The target is a cupin 2 conserved barrel domain-containing protein from candidate division Zixibacteria: MKLKKEEIPVALKLPVATFRVSEWDDMAVAYVKLAAGADATPLLEGLQGDKCQCPHWGYMLEGAIHVRYSNGDEEVCKAGEMFYWPAGHTVWVKEDTAFVEFSPKKELKKVYDHIGNKVASVS

The starting binder is an antibody Fv: VH: QVQLVQSGGGVVQPRRSLRLSCAASGFTVSNAIVHWVRQAPGKGLEWVAVILSINGLTYYADSVKGRFTVSRDNSKNTLYLQMNSLRAEDTSVYYCARFLNYRGGYSSAQSYLDTWGQGTLVTVSS VL: QPVLTQPPSASGSPGQRVTISCSGSSSNIGSNSVNWYQQLPGTAPKLLIYSNNKRASGVPDRFSGSKSGTSASLAISGLQSEDEAVYYCAAYADELSAEVVFGGGTKLTVL

Folding the sequences together gives this model.
């Protein structure tokens, strides 16, 4: 089975970020676009270590994404590179960025629900 | 319940300043995404600005960039629209509106303005 | 001028079905969900339809929305006098923009 980007349902929309996700078996298949200046770090506050605990496997399509891990290591993933972000990461971009990622669907849902609740501001 | 109560409007001369307030209840502004939308008399809705409070990012329509500033005061649970260098074409009813993104489940994450303030008239005239 | 195109007016008799169109582009409607807002005279807009076709809380099921390609439609069946209002479609300008674009509004008259 296959989907065009436009056929993938929007699972999370922030004003400058769009996450399109389809669930195939136990995996979430995601197409992600982030505008320059997007930073996940404040949105992840309250999760374990204030980091995303969902592992991601993926491929960078456009731009570059900065990653910080729980151990303090940092890297930049650029267009044309495959990546693996284990549990315990955060990300931000300095330019418009697009990538695909594959993740365990249950763990990804926990992160998206957290971000959604955070921006809905119920507390 | 969730509410946005607006204040601070009025009649002002061109090139002067005015600050609009948008007081929130039923949610905290510190994490909220709030848009400002205006409507000139007899006209349609026009987007003005947004604040992504959790990370402090602000974005503006080209027509107000450099003149308007969105801010918040978390201790008062209130958002502000500071309007400087006002022009006749800024005459409008100004609304603040909360952006709600969360629905639960992957298939229906959404991006809509679920709660609107009552509107505040700003008249810019000489 | 409004970025999304709507007819400036629409009308129908009580009990009839009326549709209101909204036309955009690949960057706005083609890439983002469409929302519809109802504005009664002298009041703030109120969310009517979100996510293309889902009704907001308290909205009767005679209101429905749809999206196809770069166009959207609001349908009102069983038209009632209290449905007289201005209806606006809205979407994000593109996948990475914080800007919300609106249609010019359609004034619905119940005859």
């Amino acid at each position: 089975m296959k989907l065009k980007k436009e056929e993938i349902p929007v699972a999370l929309k922030l004003p400058v970020a769009t996450f399109r996700v389809s669930e195939w078996d136990d995996m979430a298949v995601a197409y992600v676009k982030l505008a320059a200046g997007a930073d996940a770090t404040p949105l992840l506050e309250g999760l374990q270590g204030d980091k995303c605990q969902c592992p991601h496997w993926g491929y960078m399509l456009e731009g570059a994404i900065h990653v910080r891990y729980s151990n303090g290591d940092e890297e930049v993933c650029k267009a044309g590179e495959m990546f693996y972000w284990p549990a315990g990461h955060t990300v931000w971009v300095k330019e418009d960025t697009a990538f695909v990622e594959f993740s365990p669907k249950k763990e990804l849902k926990k992160v998206y629900d957290h971000i959604g609740n955070k921006v809905a501001s119920v507390s | 319940q969730v509410q946005l109560v607006q204040s601070g409007g009025g009649v002002v001369q061109p090139r002067r300043s005015l600050r609009l307030s948008c007081a929130a209840s039923g949610f905290t502004v510190s994490n909220a995404i709030v848009h400002w939308v205006r409507q000139a008399p007899g006209k349609g809705l026009e987007w003005v600005a947004v604040i992504l409070s959790i990370n402090g990012l602000t974005y503006y329509a080209d027509s107000v960039k450099g003149r308007f500033t969105v801010s918040r005061d978390n201790s008062k649970n209130t958002l502000y629209l500071q309007m400087n260098s006002l022009r006749a074409e800024d005459t409008s009813v100004y609304y603040c509106a909360r952006f709600l993104n969360y629905r639960g489940g992957y298939s229906s994450a959404q991006s809509y303005l679920d709660t609107w303030g009552q509107g505040t008239l700003v008249t810019v005239s000489s | 001028q409004p970025v999304l195109t709507q007819p400036p007016s629409a009308s129908g008799s009580p009990g009839q079905r009326v549709t209101i169109s909204c036309s955009g582009s690949s960057s706005n409607i083609g890439s983002n969900s469409v929302n519809w807002y109802q504005q009664l005279p002298g009041t703030a807009p109120k969310l009517l339809i979100y996510s293309n076709n889902k009704r907001a809380s308290g909205v009767p099921d005679r209101f429905s929305g749809s999206k196809s390609g770069t166009s959207a439609s609001l349908a009102i069946s069983g038209l009632q006098s209290e449905d007289e209002a201005v209806y606006y479609c809205a979407a994000y300008a593109d996948e990475l923009s914080a800007e919300v674009v609106f249609g010019g509004g359609t004034k619905l008259t119940v005859l």

The site spans a mostly nonpolar stretch of the target from V10 to V16, neighboring strands bearing R20, E23 and K33, and helical surfaces at P42–L43 and from K105 to A120. Numbering is sequential along each chain rather than by antibody convention, and binder residues are marked VH or VL. All structures and outcomes here are computational predictions, not measurements, and await experimental confirmation. Each design is built on, and compared with, the best so far, called the template.

The first design, VH Y106F, scores above the starting Fv. The tyrosine, in CDR-H3, lies against target A11, V21, E23, K109 and Y112. Phenylalanine keeps these partners and adds A28, K105 and L108. Burying a hydroxyl without a hydrogen bond is costly, so removing it probably lets the ring settle among these nonpolar groups and lysine stems. This design becomes the template.

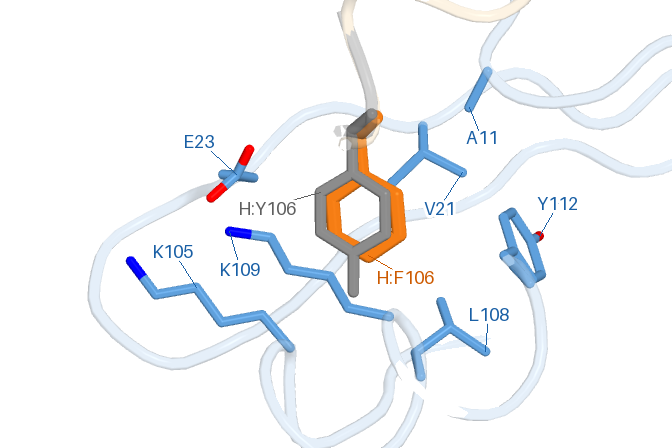
VH Y106F, with the old side chain gray, the new one orange and target residues, including V21, L108 and Y112, blue. Here and below, any dashes link polar atoms that lie close in one sampled model; the discussion ignores those that don't recur across predictions.

VH R98E, at the base of CDR-H3, is predicted to destabilize the complex. Arginine only brushes target A120, whereas glutamate forms a hydrogen bond to S121. The contacts do not explain the loss, though reversing a charge here might disturb the loop's support.

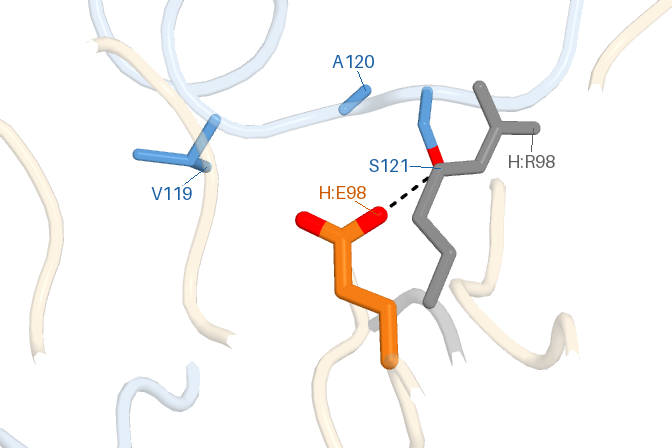
VH R98E beside target V119, A120 and S121.

VL L96Y ranks lower than the template. This CDR-L3 leucine rests on target K33, L34, A35 and D96. Tyrosine retains them, reaches T97 and hydrogen-bonds to E62, while VH S111 gains a bond to the target K13 backbone. The larger, more polar side chain may cost more to bury than these additions repay.

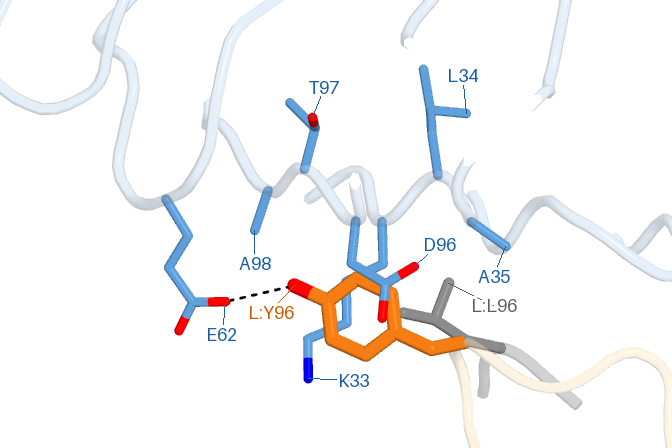
VL L96Y with target K33, L34, A35, E62 and D96.

VH Y102N leaves the ranking essentially unchanged. In the current template this CDR-H3 tyrosine has no persistent target contact, and neither does asparagine. A new hydrogen bond from the VH G105 backbone to target D113 brings no evident benefit, and tyrosine stays.

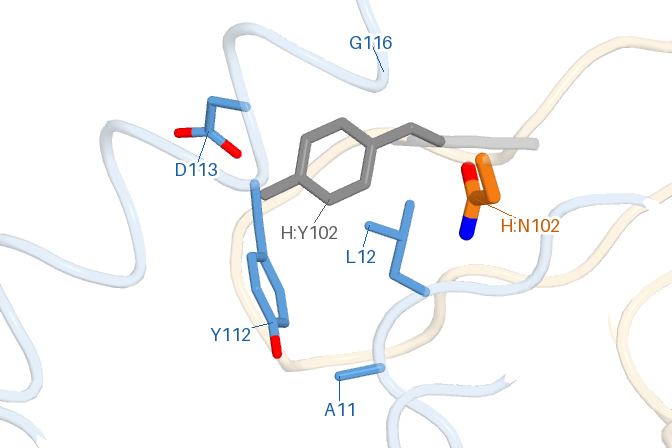
VH Y102N near target Y112, D113 and G116.

VH Y59N gives a large predicted loss. The CDR-H2 tyrosine covers target V16, a natural partner for an aromatic face. With asparagine the complex cannot be modelled reliably, so its contacts are unknown, but a short amide would be a poor cover for valine.

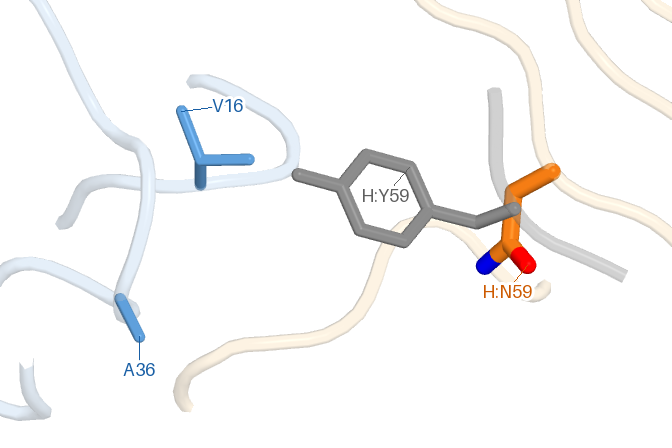
VH Y59N with target V16 and A36.

VH A109L scores far below the template. Alanine, in CDR-H3, grazes target V10 and A11, and leucine extends this light contact only to L12. The contacts do not account for so large an effect, although the loop may need a small residue to lie close to the target.

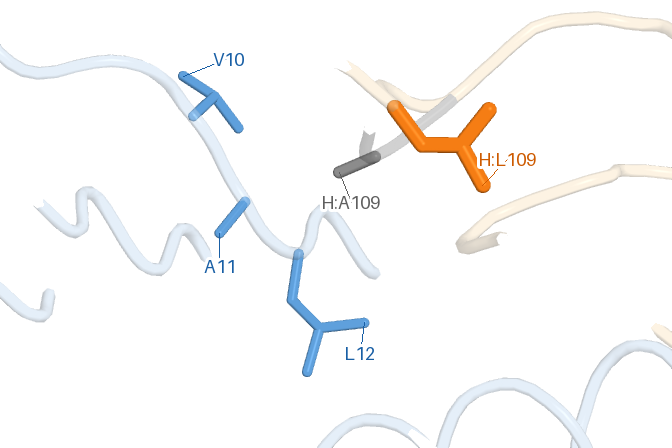
VH A109L alongside target V10, A11 and L12.

VH N101F ranks about level with the template. The CDR-H3 asparagine hydrogen-bonds to the backbone of target K13. Phenylalanine trades this bond for packing against L12, L14, I115, G116 and V119. Meanwhile VH F99 reaches target L14, and VH R98 bonds to the target A120 backbone. The exchange appears even, and the template is unchanged.

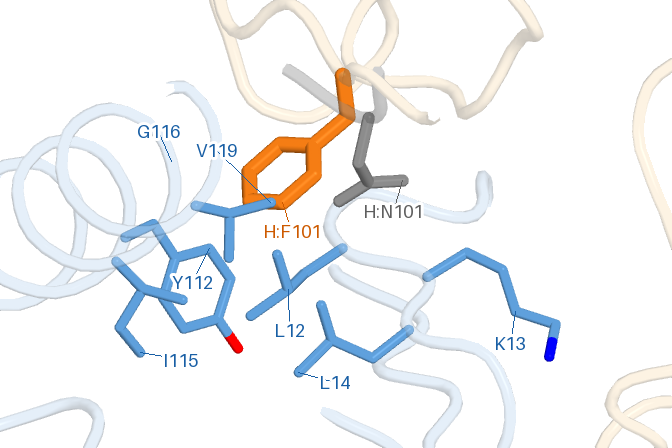
VH N101F among target L12, L14, I115 and V119.

VH I54N underperforms in silico. Isoleucine in CDR-H2 meets target P42, L43 and K118, whereas asparagine retains only P42. Elsewhere, the VH N31 backbone gains a bond to target S121, and VL E95 loses its packing on target K33. The proline and leucine surface probably needs a hydrophobic partner.

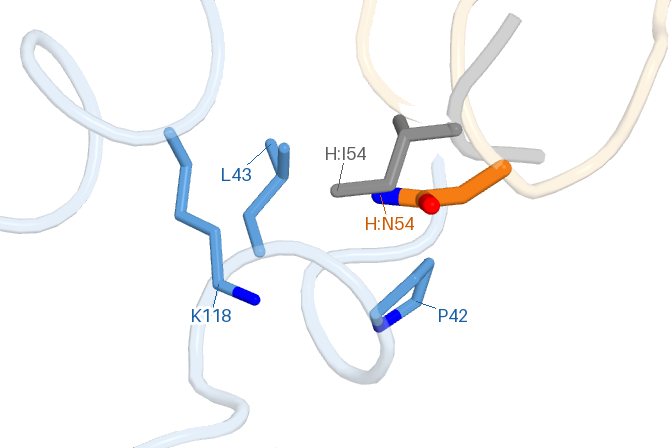
VH I54N facing target P42, L43 and K118.

VL N32G is predicted to destabilize the complex severely. The CDR-L1 asparagine makes only slight contact with target K13, yet the glycine variant yields no dependable binding geometry. So small a contact cannot explain the result; glycine's flexibility may loosen the loop.

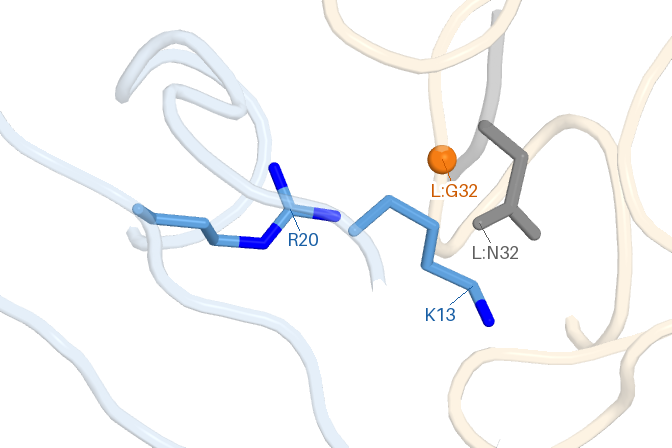
VL N32G near target K13 and R20.

The double substitution VH L52I/N101A produces a predicted gain. In CDR-H2, isoleucine sits on target P15 as leucine did. Alanine gives up the hydrogen bond to target K13 and lightly touches L12, K13, L14, G116 and V119. VH F99 now reaches target L14 and V119, and VH R98 bonds to the target A120 backbone. Removing an amide from these nonpolar surroundings may help, but neither substitution is tested alone. Both enter the template.

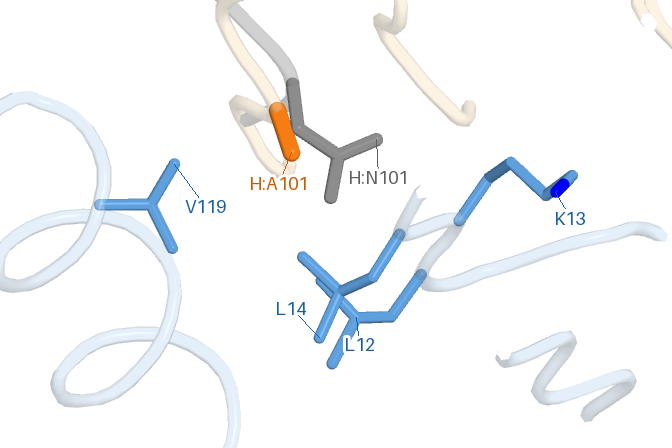
VH N101A with target L12, K13, L14 and V119.

VH R103E/F106Y ranks lower than this new template. The CDR-H3 arginine forms a salt bridge with target D113 and lies against A11, K109 and Y112. Glutamate, carrying the same charge as D113, holds no lasting contact, and VH Y102 engages that aspartate instead. Tyrosine at VH 106 loses target A28, K105 and L108. Either substitution could be responsible.

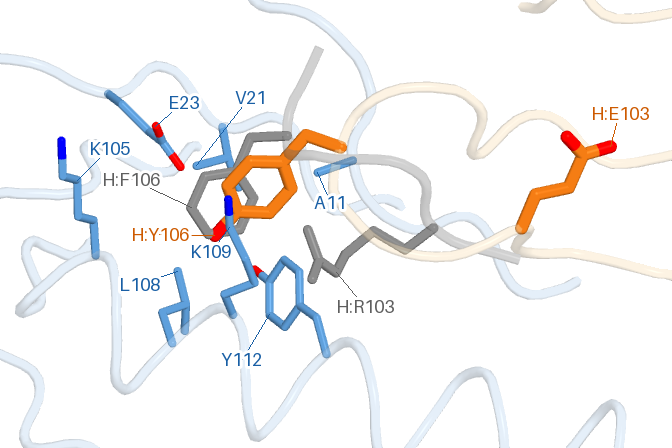
VH R103E/F106Y with target V21, K105, L108, K109 and Y112.

VH Y59F/A109L brings a large predicted loss. Phenylalanine still covers target V16. Leucine spreads onto target L12 and K13 but lacks the backbone hydrogen bond that alanine makes to V10 in this template, and VL Y92 loses target P15. The earlier A109L result makes leucine the likelier cause, although Y59F is never tested separately.

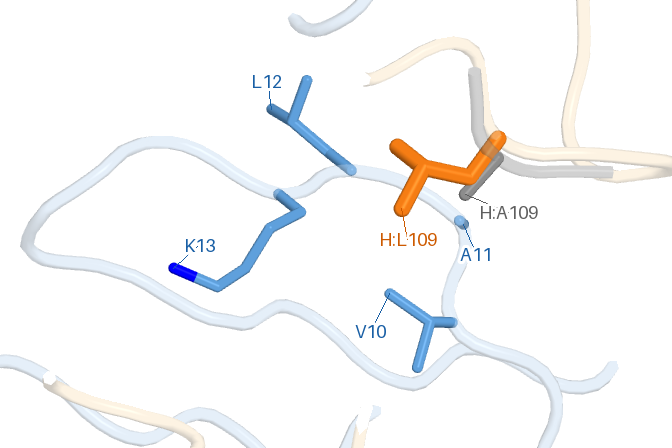
VH A109L against target V10, A11, L12 and K13.

VH F106Y alone scores below the template. Of phenylalanine's broad set of target partners, tyrosine keeps only V21 and E23, and VH F99 loses target V119. This reversal supports the inference that the hydroxyl hinders seating of the ring. It also means that the earlier paired loss cannot be assigned to R103E.

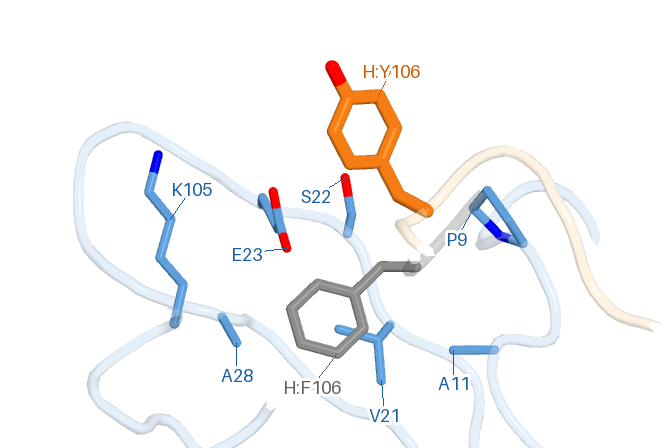
VH F106Y with target A11, V21, E23 and K105.

VH T28Y, in CDR-H1, makes no appreciable difference to the ranking. Both residues bond to target S121 through their backbone, which asks little of the side chain. VH F27 and A32 lose their contacts with target S121, while VH Y102 gains packing on target L12, Y112 and D113. Threonine is retained.

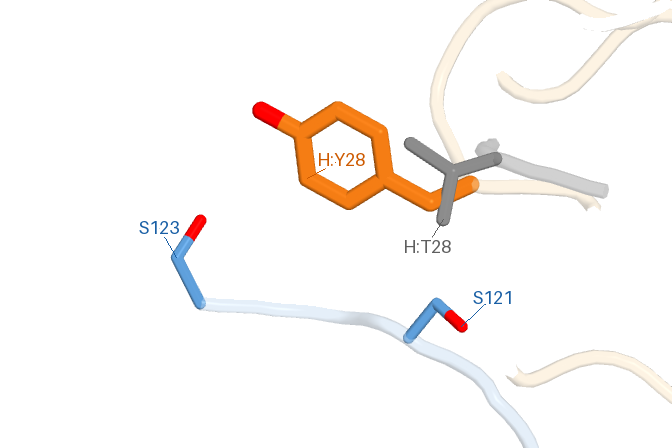
VH T28Y beside target S121 and S123.

VL Y92W/E95W, in CDR-L3, underperforms markedly in silico. Tyrosine spans target K13 and P15, but its replacement meets only K13. Glutamate forms salt bridges with target K5, R20 and K33; tryptophan keeps the backbone bond to T18 and packs against R20, Y31 and K33, but offers no countercharge. Losing the salt bridges plausibly matters, though the substitutions are not separated.

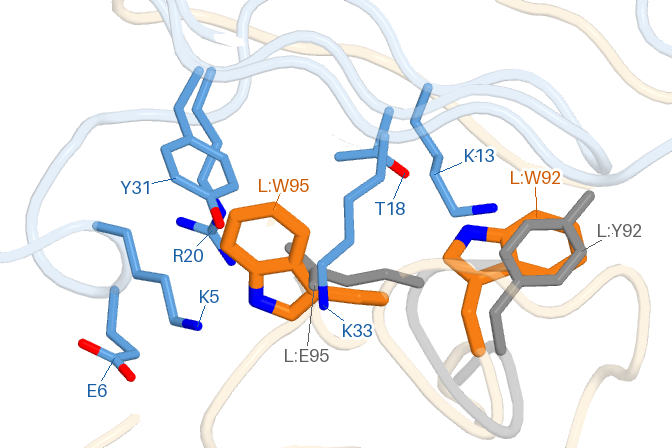
VL Y92W/E95W with target K5, K13, T18, R20 and K33.

VH N55L is predicted to stabilize the complex. The CDR-H2 asparagine merely skims target D39 and P42, whereas leucine packs against both and against L43. It probably extends the hydrophobic cover supplied by neighboring VH I54. The VL E95 backbone also gains a bond to target K13, while VH F27 and A32 release target S121. The substitution is carried forward.

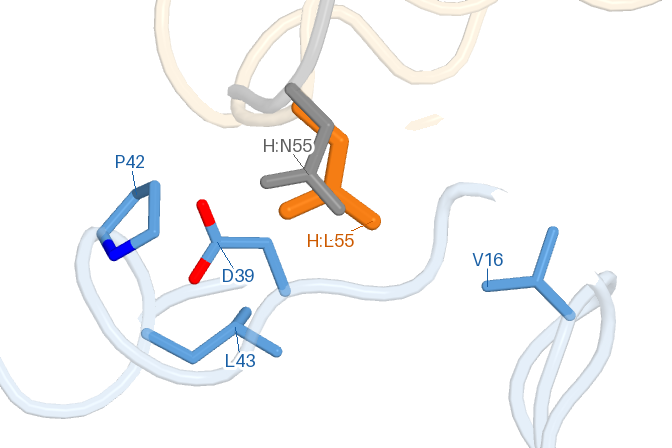
VH N55L with target D39, P42 and L43.

VL Y92L ranks lower than the template. Leucine keeps target K13 but loses P15, as tryptophan did. VL S31 also loses its backbone bond to target R20, and VH F99 loses target L14. Tyrosine's particular shape seems suited to bridging the lysine and proline.

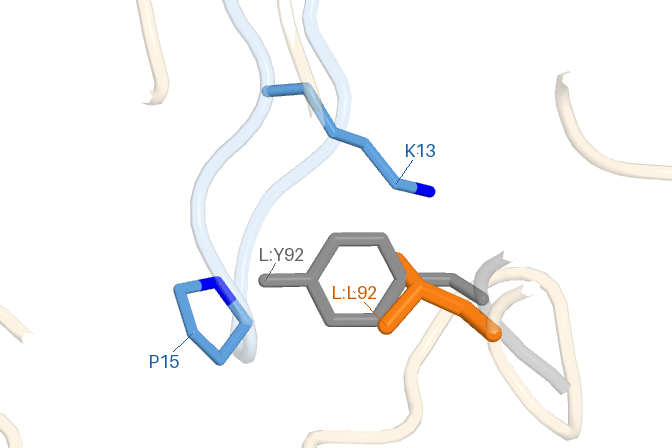
VL Y92L beside target K13 and P15.

The best design carries VH L52I/N55L/N101A/Y106F with VL unchanged. It scores far above the starting Fv, and its interface is predicted with confidence: VH: QVQLVQSGGGVVQPRRSLRLSCAASGFTVSNAIVHWVRQAPGKGLEWVAVIISILGLTYYADSVKGRFTVSRDNSKNTLYLQMNSLRAEDTSVYYCARFLAYRGGFSSAQSYLDTWGQGTLVTVSS VL: QPVLTQPPSASGSPGQRVTISCSGSSSNIGSNSVNWYQQLPGTAPKLLIYSNNKRASGVPDRFSGSKSGTSASLAISGLQSEDEAVYYCAAYADELSAEVVFGGGTKLTVL

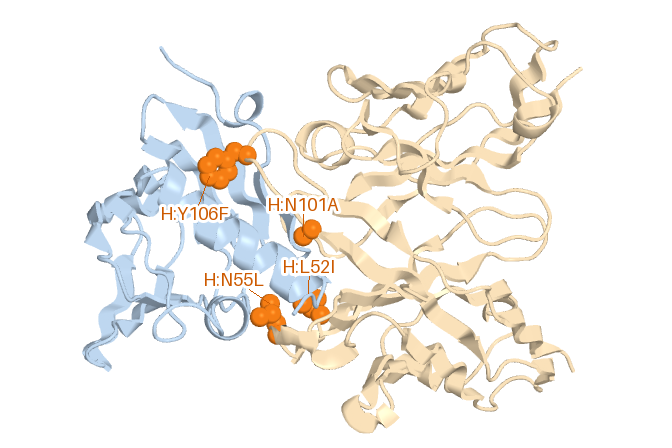
The final complex, with the target pale blue, the binder pale orange and side chains that differ from the start shown as orange spheres.

Against this target, the predictions favor well-fitted nonpolar side chains: phenylalanine rather than tyrosine at VH 106, near target V21, L108 and Y112, and aliphatic residues at VH 54 and 55 over target P42 and L43. The target's P15–V16 loop is enclosed by VH I33, I52, Y59 and F99 together with VL Y92, and the models favor keeping both tyrosines. VH 101 does not appear to need its hydrogen bond, and alanine there is favored in combination with VH I52. The best design also retains glutamate at VL 95 against the basic cluster of target K5, R20 and K33, with leucine beside it at VL 96.

The predictions disfavor extra bulk at VH 109 or VL 96, asparagine at VH 54 or 59, charge reversal at VH 98 and glycine at VL 32. VH 28 and 102 tolerate the substitutions tried. Added contacts alone do not ensure a predicted gain, and a residue that scarcely meets the target may still be worth preserving.